User: I want to learn what makes a nanobody a better predicted binder of one protein, an MD-2-related lipid-recognition domain from Mortierellaceae. Both chains are numbered straight through from their first residue.
Target sequence: MSFISGQIVPSPNAAGASHIGPNSRIEIHLNDVSLQDAPSTLLAEGIVITGPSSQLSFPIPFCLTYDHHRVEERFSYSISVRVTDLSPTKKDQLTWITTTRCSVLNCGNPKSDINVTVDPIVGDQ
Starting nanobody: DVQLQASGGGSVQAGGSLRLSCVASQNVSSFYSLGWYRQVPGSQRERVALIIDDYTDYAGSVEGRFTISRDNAKNSIYLQMNNLKPEDSAVYYCRASDDEDYWGQGTQVTVSS

Computed backbone of the complex, before any changes:
Amino acid sequence: MSFISGQIVPSPNAAGASHIGPNSRIEIHLNDVSLQDAPSTLLAEGIVITGPSSQLSFPIPFCLTYDHHRVEERFSYSISVRVTDLSPTKKDQLTWITTTRCSVLNCGNPKSDINVTVDPIVGDQ
Amino acid sequence: DVQLQASGGGSVQAGGSLRLSCVASQNVSSFYSLGWYRQVPGSQRERVALIIDDYTDYAGSVEGRFTISRDNAKNSIYLQMNNLKPEDSAVYYCRASDDEDYWGQGTQVTVSS
């Protein structure tokens, strides 16, 4: 098993959130994205949940474990992040998402200090 | 060097419709995300609509009135705008993004009451 790690950071153009708030599900996916016009294939996943009285300040560290035998050097891989609201009133609404491709895992590339940029989803500011 | 050409803006009365188009110089399917943004003078550019794979999202102020779509054969993305309101008046910009951002030149939408 191998590790890939880094931090989730807000987009430079995001209106000023310093944290991901309570009642959030943060999904971090390592994807095989080699096939144009086809869905990506999930290689590894991390899930972080904030409770009703907690939050996580940016930068938010992550570490994913993956099977390096499933990595083919000629294939393309990326990290994506989606954050959803768990509160009853917002029922799985997306609150943050990656909108810029975060390419990783090629030809023995370093697998640490990756910055994964997320944008807030409009439902507001 | 990706080029995005936006068009379809114009003047329309409240309640009317417009369809914006954005033509890319390469396959729109090659981008991680596609979107439409708008800006009024003195304000920050705001996201109006977004496509990532099969996922779409809209600003709350346009939900149910605007529809983003793409046509991979024409290398184009579209914004269908229905039930336009004066507060929708802005310059609309298309965006295509992978590890870099590419922006159209903008097209003006003006909605009069």
């Amino acid at each position: 098993m191998s590790f890939i790690s880094g931090q989730i950071v807000p987009s430079p153009n995001a209106a000023g959130a310093s944290h991901i708030g309570p009642n959030s599900r943060i999904e971090i996916h390592l994807n095989d994205v080699s096939l144009q016009d086809a869905p990506s294939t999930l290689l590894a996943e991390g899930i972080v949940i904030t409770g009703p009285s907690s939050q996580l300040s940016f930068p938010i560290p992550f570490c994913l474990t993956y099977d390096h035998h499933r990595v083919e050097e000629r294939f393309s891989y990326s990290i994506s992040v989606r954050v959803t609201d768990l509160s009853p009133t917002k029922k799985d609404q997306l609150t943050w998402i990656t909108t810029t491709r975060c390419s990783v895992l090629n030809c023995g590339n370093p697998k640490s200090d990756i910055n994964v940029t997320v944008d807030p989803i409009v439902g507001d500011q | 060097d990706v080029q995005l050409q936006a068009s379809g803006g114009g003047s329309v009365q409240a309640g009317g419709s417009l369809r914006l188009s954005c033509v890319a110089s390469q396959n729109v399917s090659s981008f991680y995300s596609l979107g439409w943004y708008r800006q009024v003078p003195g304000s920050q550019r705001e996201r109006v609509a977004l496509i990532i794979d099969d996922y779409t999202d809209y600003a709350g102020s346009v939900e149910g009135r605007f529809t983003i779509s793409r046509d991979n054969a024409k290398n184009s993305i579209y914004l269908q705008m229905n039930n336009l309101k004066p507060e929708d008046s802005a310059v609309y910009y298309c965006r295509a993004s992978d590890d870099e951002d590419y922006w159209g030149q903008g097209t003006q939408v003006t909605v009069s009451s």
How does the starting design sit on the target?

Expert: All three CDRs touch the target, mostly along the stretch from T98 to R101. In CDR1, the binder's Y32 lies across those four residues and hydrogen-bonds T98, S33 hydrogen-bonds the backbone of T99, S29 bonds D37, and the backbone of S30 bonds R101. In CDR2, L50 rests on T99, I52 on I97, and Y55 on L94 and I97. In CDR3, R95 hydrogen-bonds T99, while D98 pairs backbone to backbone with R101. These structures, and every change in binding we discuss, are a model's predictions and not observations. A mutant becomes the new parent sequence only if it is predicted to beat the current one.

User: The first mutant has two swaps, D to N at position 57 in CDR2 and D to I at position 101 in CDR3. What happens?

Expert: It comes out far ahead in the prediction, so both swaps are carried forward. At 57, the contact with the target's I121 is slight before and after. At 101, the aspartate only grazes T100, whereas the isoleucine lies snugly against it. Nearby, S97 now meets T100 and D99 meets R101, though S33 and L50 lose their packing against T99. Trading a charged side chain for a greasy one at 101 may help, but the swaps arrive together, so neither can claim the gain yet.

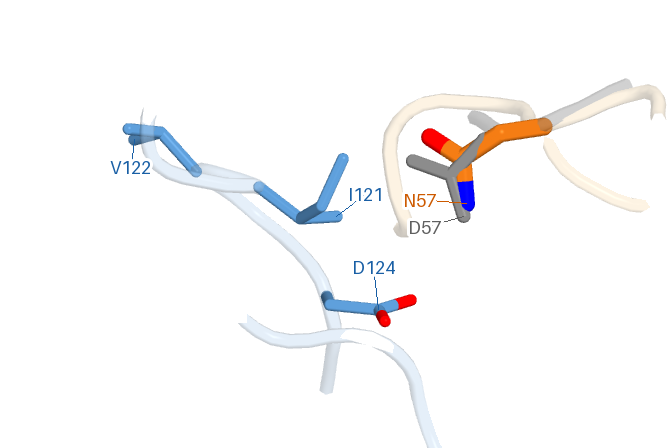
The swap D to N at position 57, with the old side chain in gray, the new one in orange and the target's I121, V122 and D124 in blue. Dashes in these pictures mark polar contacts in a single prediction; the discussion ignores those that don't recur across predictions.

User: Next, S to G at position 33, in CDR1. The serine's side chain hydrogen-bonds the backbone of the target's T99. Does that matter?

Expert: This mutant is predicted to strengthen binding, and G33 joins the parent sequence. That happens despite the loss of the serine's hydrogen bond, and of one from R95 to the same backbone. G33 has only a light touch on T99, while the binder's I52 now reaches T99 as well as I97. Perhaps the smaller residue leaves room for that closer packing.

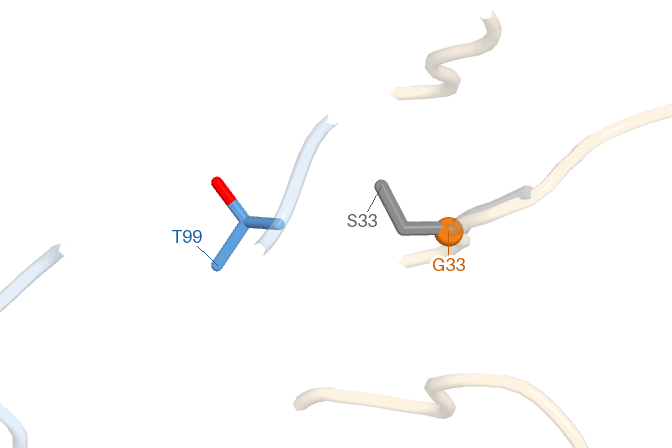
The swap S to G at position 33, beside the target's T99.

User: What about a polar side chain there instead, G to N at position 33?

Expert: Binding is predicted to weaken greatly, and the parent sequence stays as it is. The glycine's light contact with T99 gives way to nothing reliable, because the model cannot settle on how this mutant would sit. Asparagine is much larger than glycine, so crowding is a reasonable suspicion.

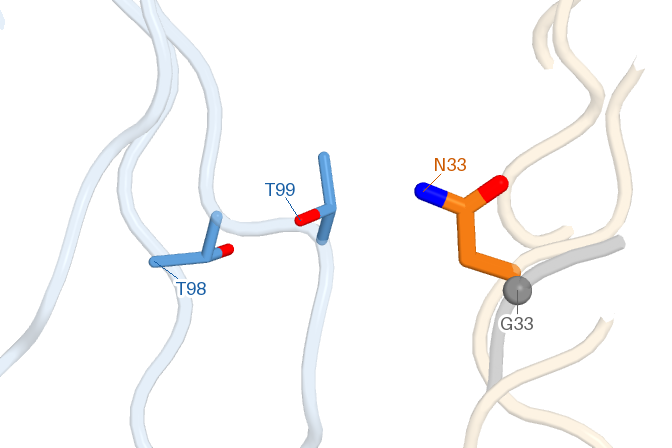
The swap G to N at position 33, near the target's T98 and T99.

User: Now three swaps at once: G to D at position 33, R to G at position 95 and I to V at position 101.

Expert: This one ranks far lower, and none of the three is kept. In the parent sequence, G33 sits lightly by T99, R95 hydrogen-bonds T99, and I101 packs against T100. The mutant has no dependable bound structure in which to compare them. Removing the arginine's side chain also removes its hydrogen bond, which may contribute, but the blame can't be divided among the three.

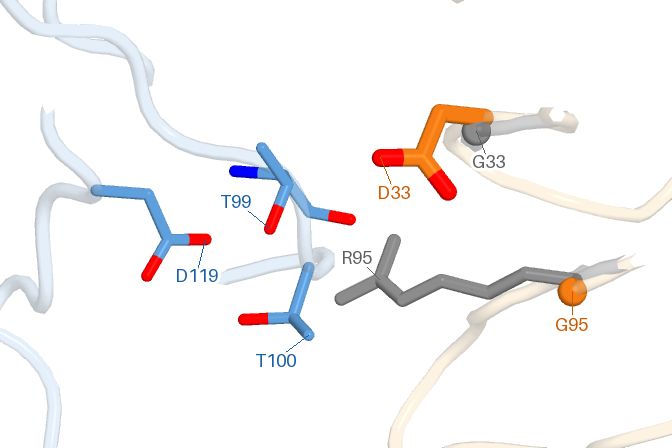
The swaps G to D at position 33 and R to G at position 95, laid onto the earlier design's pose, with the target's T99, T100 and D119.

User: Try Y to S at position 55 and D to W at position 99. In the parent sequence, what do those two residues do?

Expert: The mutant falls far behind in the prediction, so the parent sequence is unchanged. Y55 normally covers the target's L94 and I97, and S55 makes no lasting contact. D99 normally lies against R101 and hydrogen-bonds S103; W99 keeps the first contact and loses the second. The whole binder also shifts, giving up bonds from S29 and Y32, although R95 gains a salt bridge to D119. Losing a negative charge beside the target's R101 could hurt, but the serine may be equally to blame.

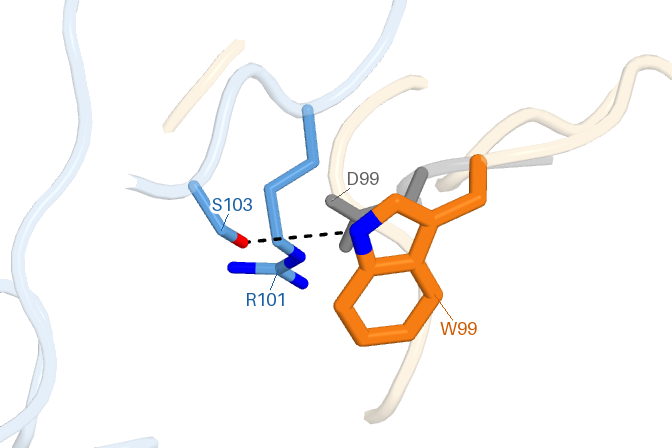
The swap D to W at position 99, with the target's R101 and S103.

User: And S to A at position 29 together with I to F at position 52?

Expert: Another large predicted loss, and neither swap is adopted. A29 rests on Q36 where S29 had hydrogen-bonded D37. F52 still packs against I97 and T99, just as I52 does. Further away, D99 loses its contacts with R101 and S103. Phenylalanine's extra bulk might disturb the fit, but the contacts at 52 don't show it, and the pair leaves the cause open.

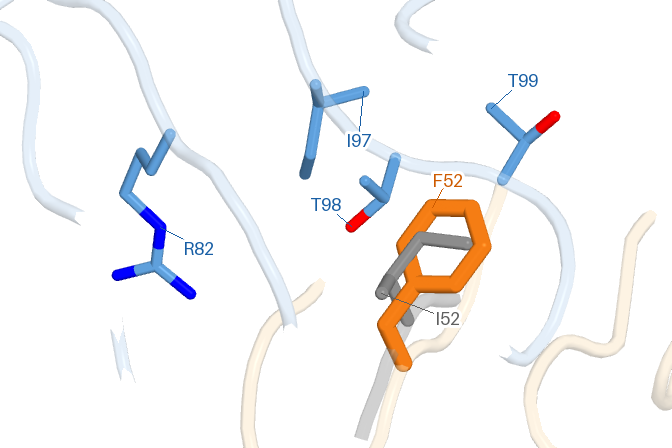
The swap I to F at position 52, among the target's R82, I97, T98 and T99.

User: Next, D to E at position 53 and Y to L at position 55, both in CDR2.

Expert: Predicted binding hardly moves, so the parent sequence keeps D53 and Y55. D53 hydrogen-bonds the target's S40, whereas E53 forms a salt bridge with R82. L55 holds on to L94 and leans on R82, but no longer covers I97. Meanwhile D99 again loses both R101 and S103. The new salt bridge and those losses may roughly cancel.

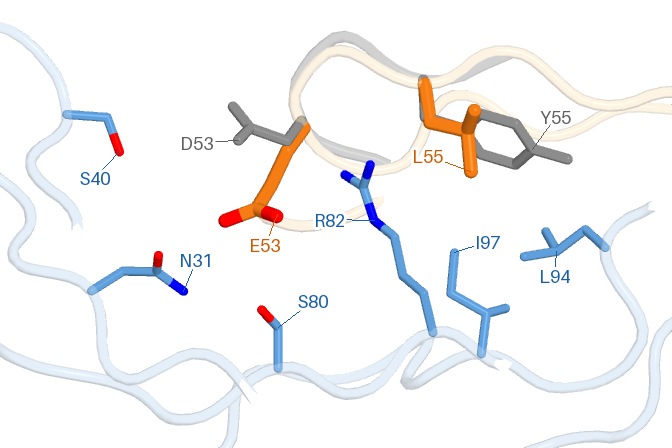
The swaps D to E at position 53 and Y to L at position 55, with the target's N31, S40, S80, R82, L94 and I97.

User: Position 57 changed in the very first mutant. What if it goes back, N to D?

Expert: The mutant ranks lower, so N57 stays. This swap stands alone, so it shows that asparagine is favored over aspartate here, at least in this parent sequence. Either residue only brushes I121, so the direct contact explains little. D99 does lose its hold on R101 and S103, and one more negative charge on the binder may be unwelcome.

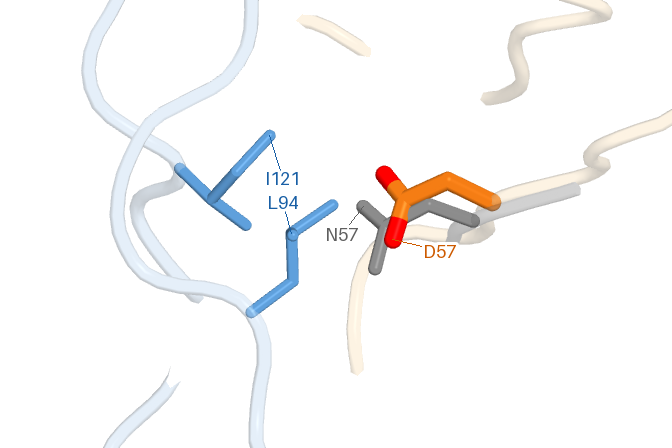
The swap N to D at position 57, near the target's L94 and I121.

User: D99 keeps coming up. How about D to E at position 99 by itself?

Expert: It comes out level with the parent sequence, which therefore keeps D99. E99 makes the same contacts, resting on the target's R101 and hydrogen-bonding S103. Both residues are acidic, so the similar result is unsurprising beside an arginine.

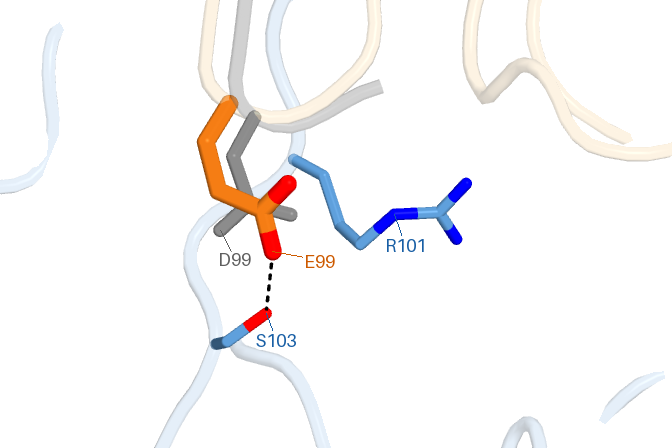
The swap D to E at position 99, with the target's R101 and S103.

User: Then three more together: L to D at position 50, I to L at position 52 and S to Y at position 97.

Expert: This mutant is far behind in the prediction, and the parent sequence stands. L50 lies loosely near T99 and I121, I52 packs against I97 and T99, and S97 hydrogen-bonds the backbone of T99 while resting on T100. None of this can be traced in the mutant, which has no trustworthy pose. A charge at 50 and a bulky ring at 97 both look like poor replacements, though neither is tested alone.

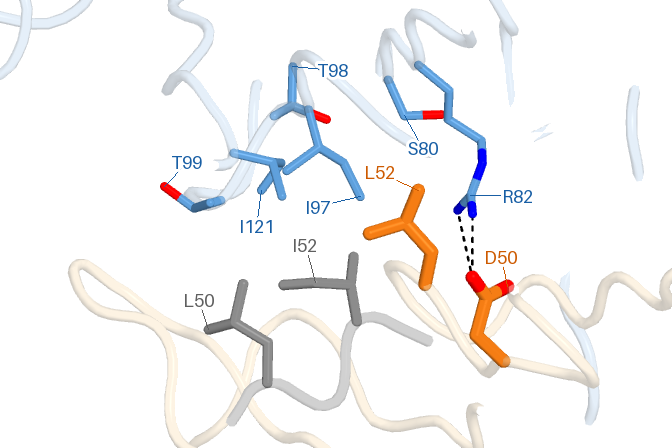
The swaps L to D at position 50 and I to L at position 52, with the target's S80, R82, I97, T98, T99 and I121.

User: And F to L at position 31, D to Y at position 98 and I to R at position 101?

Expert: Predicted binding weakens sharply, and nothing is carried forward. In the parent sequence, F31 is just within reach of the target's R101, D98 pairs with that residue backbone to backbone, and I101 packs against T100. The model finds no reliable placement for the mutant. Removing an acid and adding a base close to the target's R101 may cause repulsion, but the three swaps can't be separated.

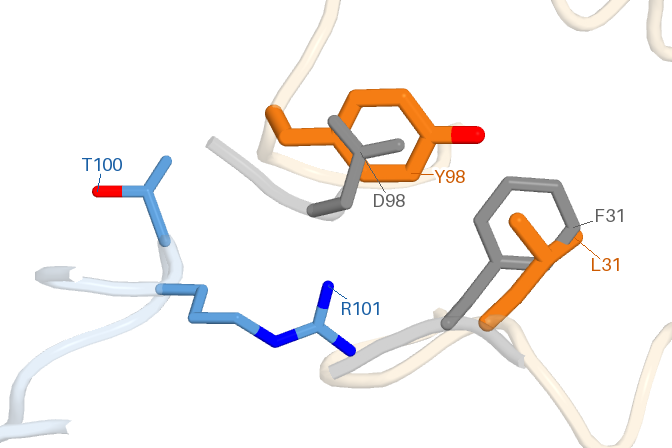
The swaps F to L at position 31 and D to Y at position 98, laid onto the earlier design's pose, with the target's T100 and R101.

User: What does T to I at position 56 do?

Expert: Essentially nothing to the predicted ranking, so T56 remains. Neither residue makes a lasting contact with the target, which fits a position at the edge of the action.

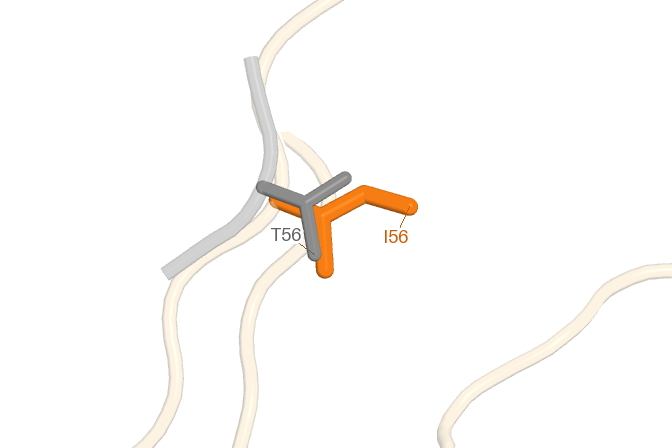
The swap T to I at position 56, with no target residue close enough to be drawn.

User: S29 hydrogen-bonds the target's D37. What if it goes from S to T at position 29?

Expert: The mutant matches the parent sequence in the prediction, and S29 is retained. T29 only skims Q36 and D37, without the hydrogen bond. That bond therefore seems to add little, perhaps because it lies at the rim.

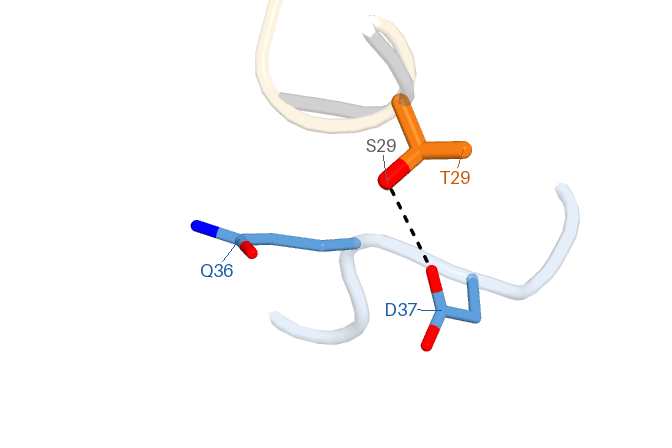
The swap S to T at position 29, with the target's Q36 and D37.

User: Now Y to Q at position 58, in CDR2.

Expert: No real change is predicted, and Y58 stays. The tyrosine has only a faint contact with the target's V122, and the glutamine has none. S29 loses its bond to D37 here too, again at no clear cost.

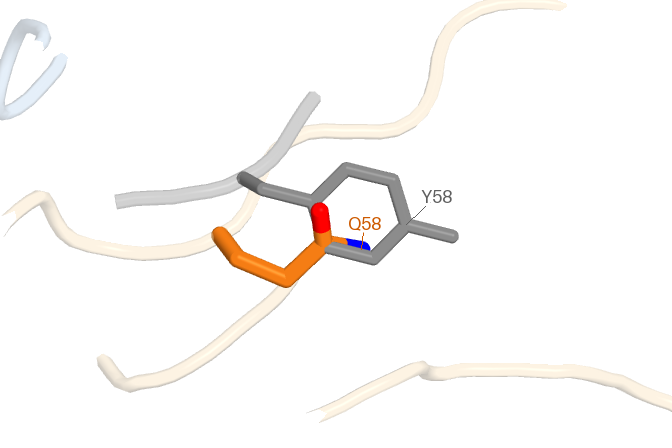
The swap Y to Q at position 58, with no target residue close enough to be drawn.

User: Back to CDR1. Could a long, charged side chain find a partner, with G to R at position 33?

Expert: It does find one, yet the mutant ranks far lower and G33 is kept. R33 forms a salt bridge with the target's D119, but the binder shifts. D53 and D54 pick up new contacts, including a salt bridge from D53 to R101, while S29, S30 and Y32 lose hydrogen bonds. The bulk of arginine probably forces the move, and the new charge pairs don't make up for it.

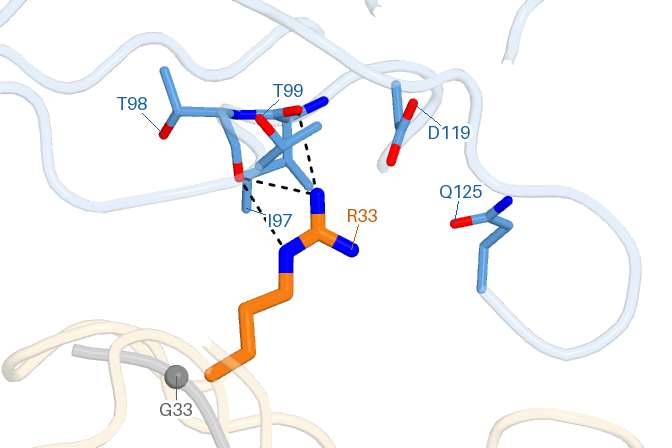
The swap G to R at position 33, with the target's I97, T98, T99, D119 and Q125.

User: Suppose three earlier swaps are combined: D to E at position 53, Y to L at position 55 and D to E at position 99.

Expert: Together they are predicted to strengthen binding, and all three enter the parent sequence. E53 makes its salt bridge with R82, L55 packs against L94, and E99 keeps both R101 and S103. The first two swaps without the third come out level, as does the third alone, so the gain belongs to the combination. With E53 and L55 alone, D99 loses its contacts; the longer E99 may be better able to keep them.

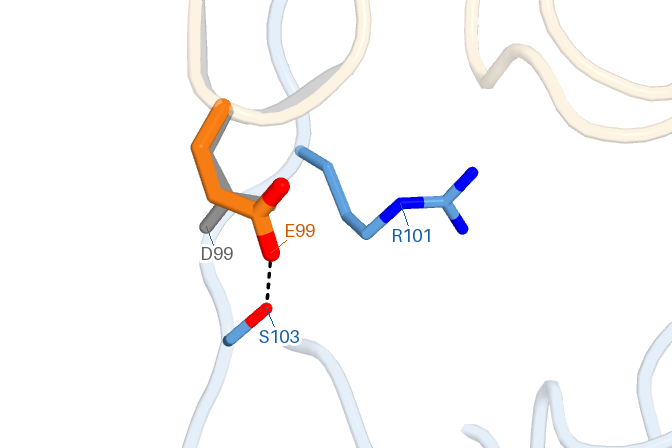
The swap D to E at position 99, with the target's R101 and S103.

User: So which design is the best overall?

Expert: This latest one, which is predicted to bind far better than the start. It carries G33, E53, L55, N57, E99 and I101.
Final sequence: DVQLQASGGGSVQAGGSLRLSCVASQNVSSFYGLGWYRQVPGSQRERVALIIEDLTNYAGSVEGRFTISRDNAKNSIYLQMNNLKPEDSAVYYCRASDEEIYWGQGTQVTVSS

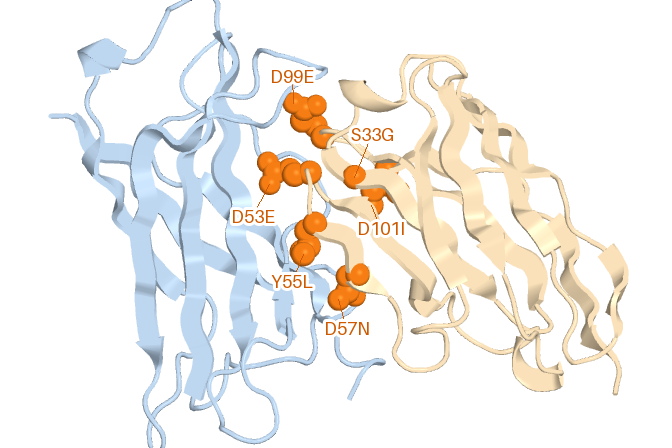
The whole final complex, with the target in pale blue, the binder in pale orange and the side chains that differ from the start as orange spheres.

User: What does this target want from a binder, then?

Expert: The predictions favor a close fit along the target's T98 to R101, with acids facing its arginines. Position 33 wants glycine: serine ranks lower, asparagine and arginine much lower, and aspartate fails in company. Position 99 wants an acid beside R101 and S103. Aspartate and glutamate are equal when swapped alone, while tryptophan fails alongside another swap. At 53, glutamate can reach R82, and at 55 a greasy side chain can cover L94, but their benefit appears only with E99.

Position 57 prefers asparagine to aspartate. Position 101 seems to suit isoleucine against T100, though it is never tested alone. I52, R95 and S97 also make central contacts, and the mutants that change them do badly, always with other swaps present. Y32 spans the whole central stretch and is never varied, so keeping it is the cautious choice. Positions 29, 56 and 58 tolerate the single swaps tried, which makes them weak places to seek gains.

Above all, avoid bulk at 33, even when it brings a new salt bridge, and be wary of putting charge at 50 or 101, where the evidence is suggestive but mixed with other changes.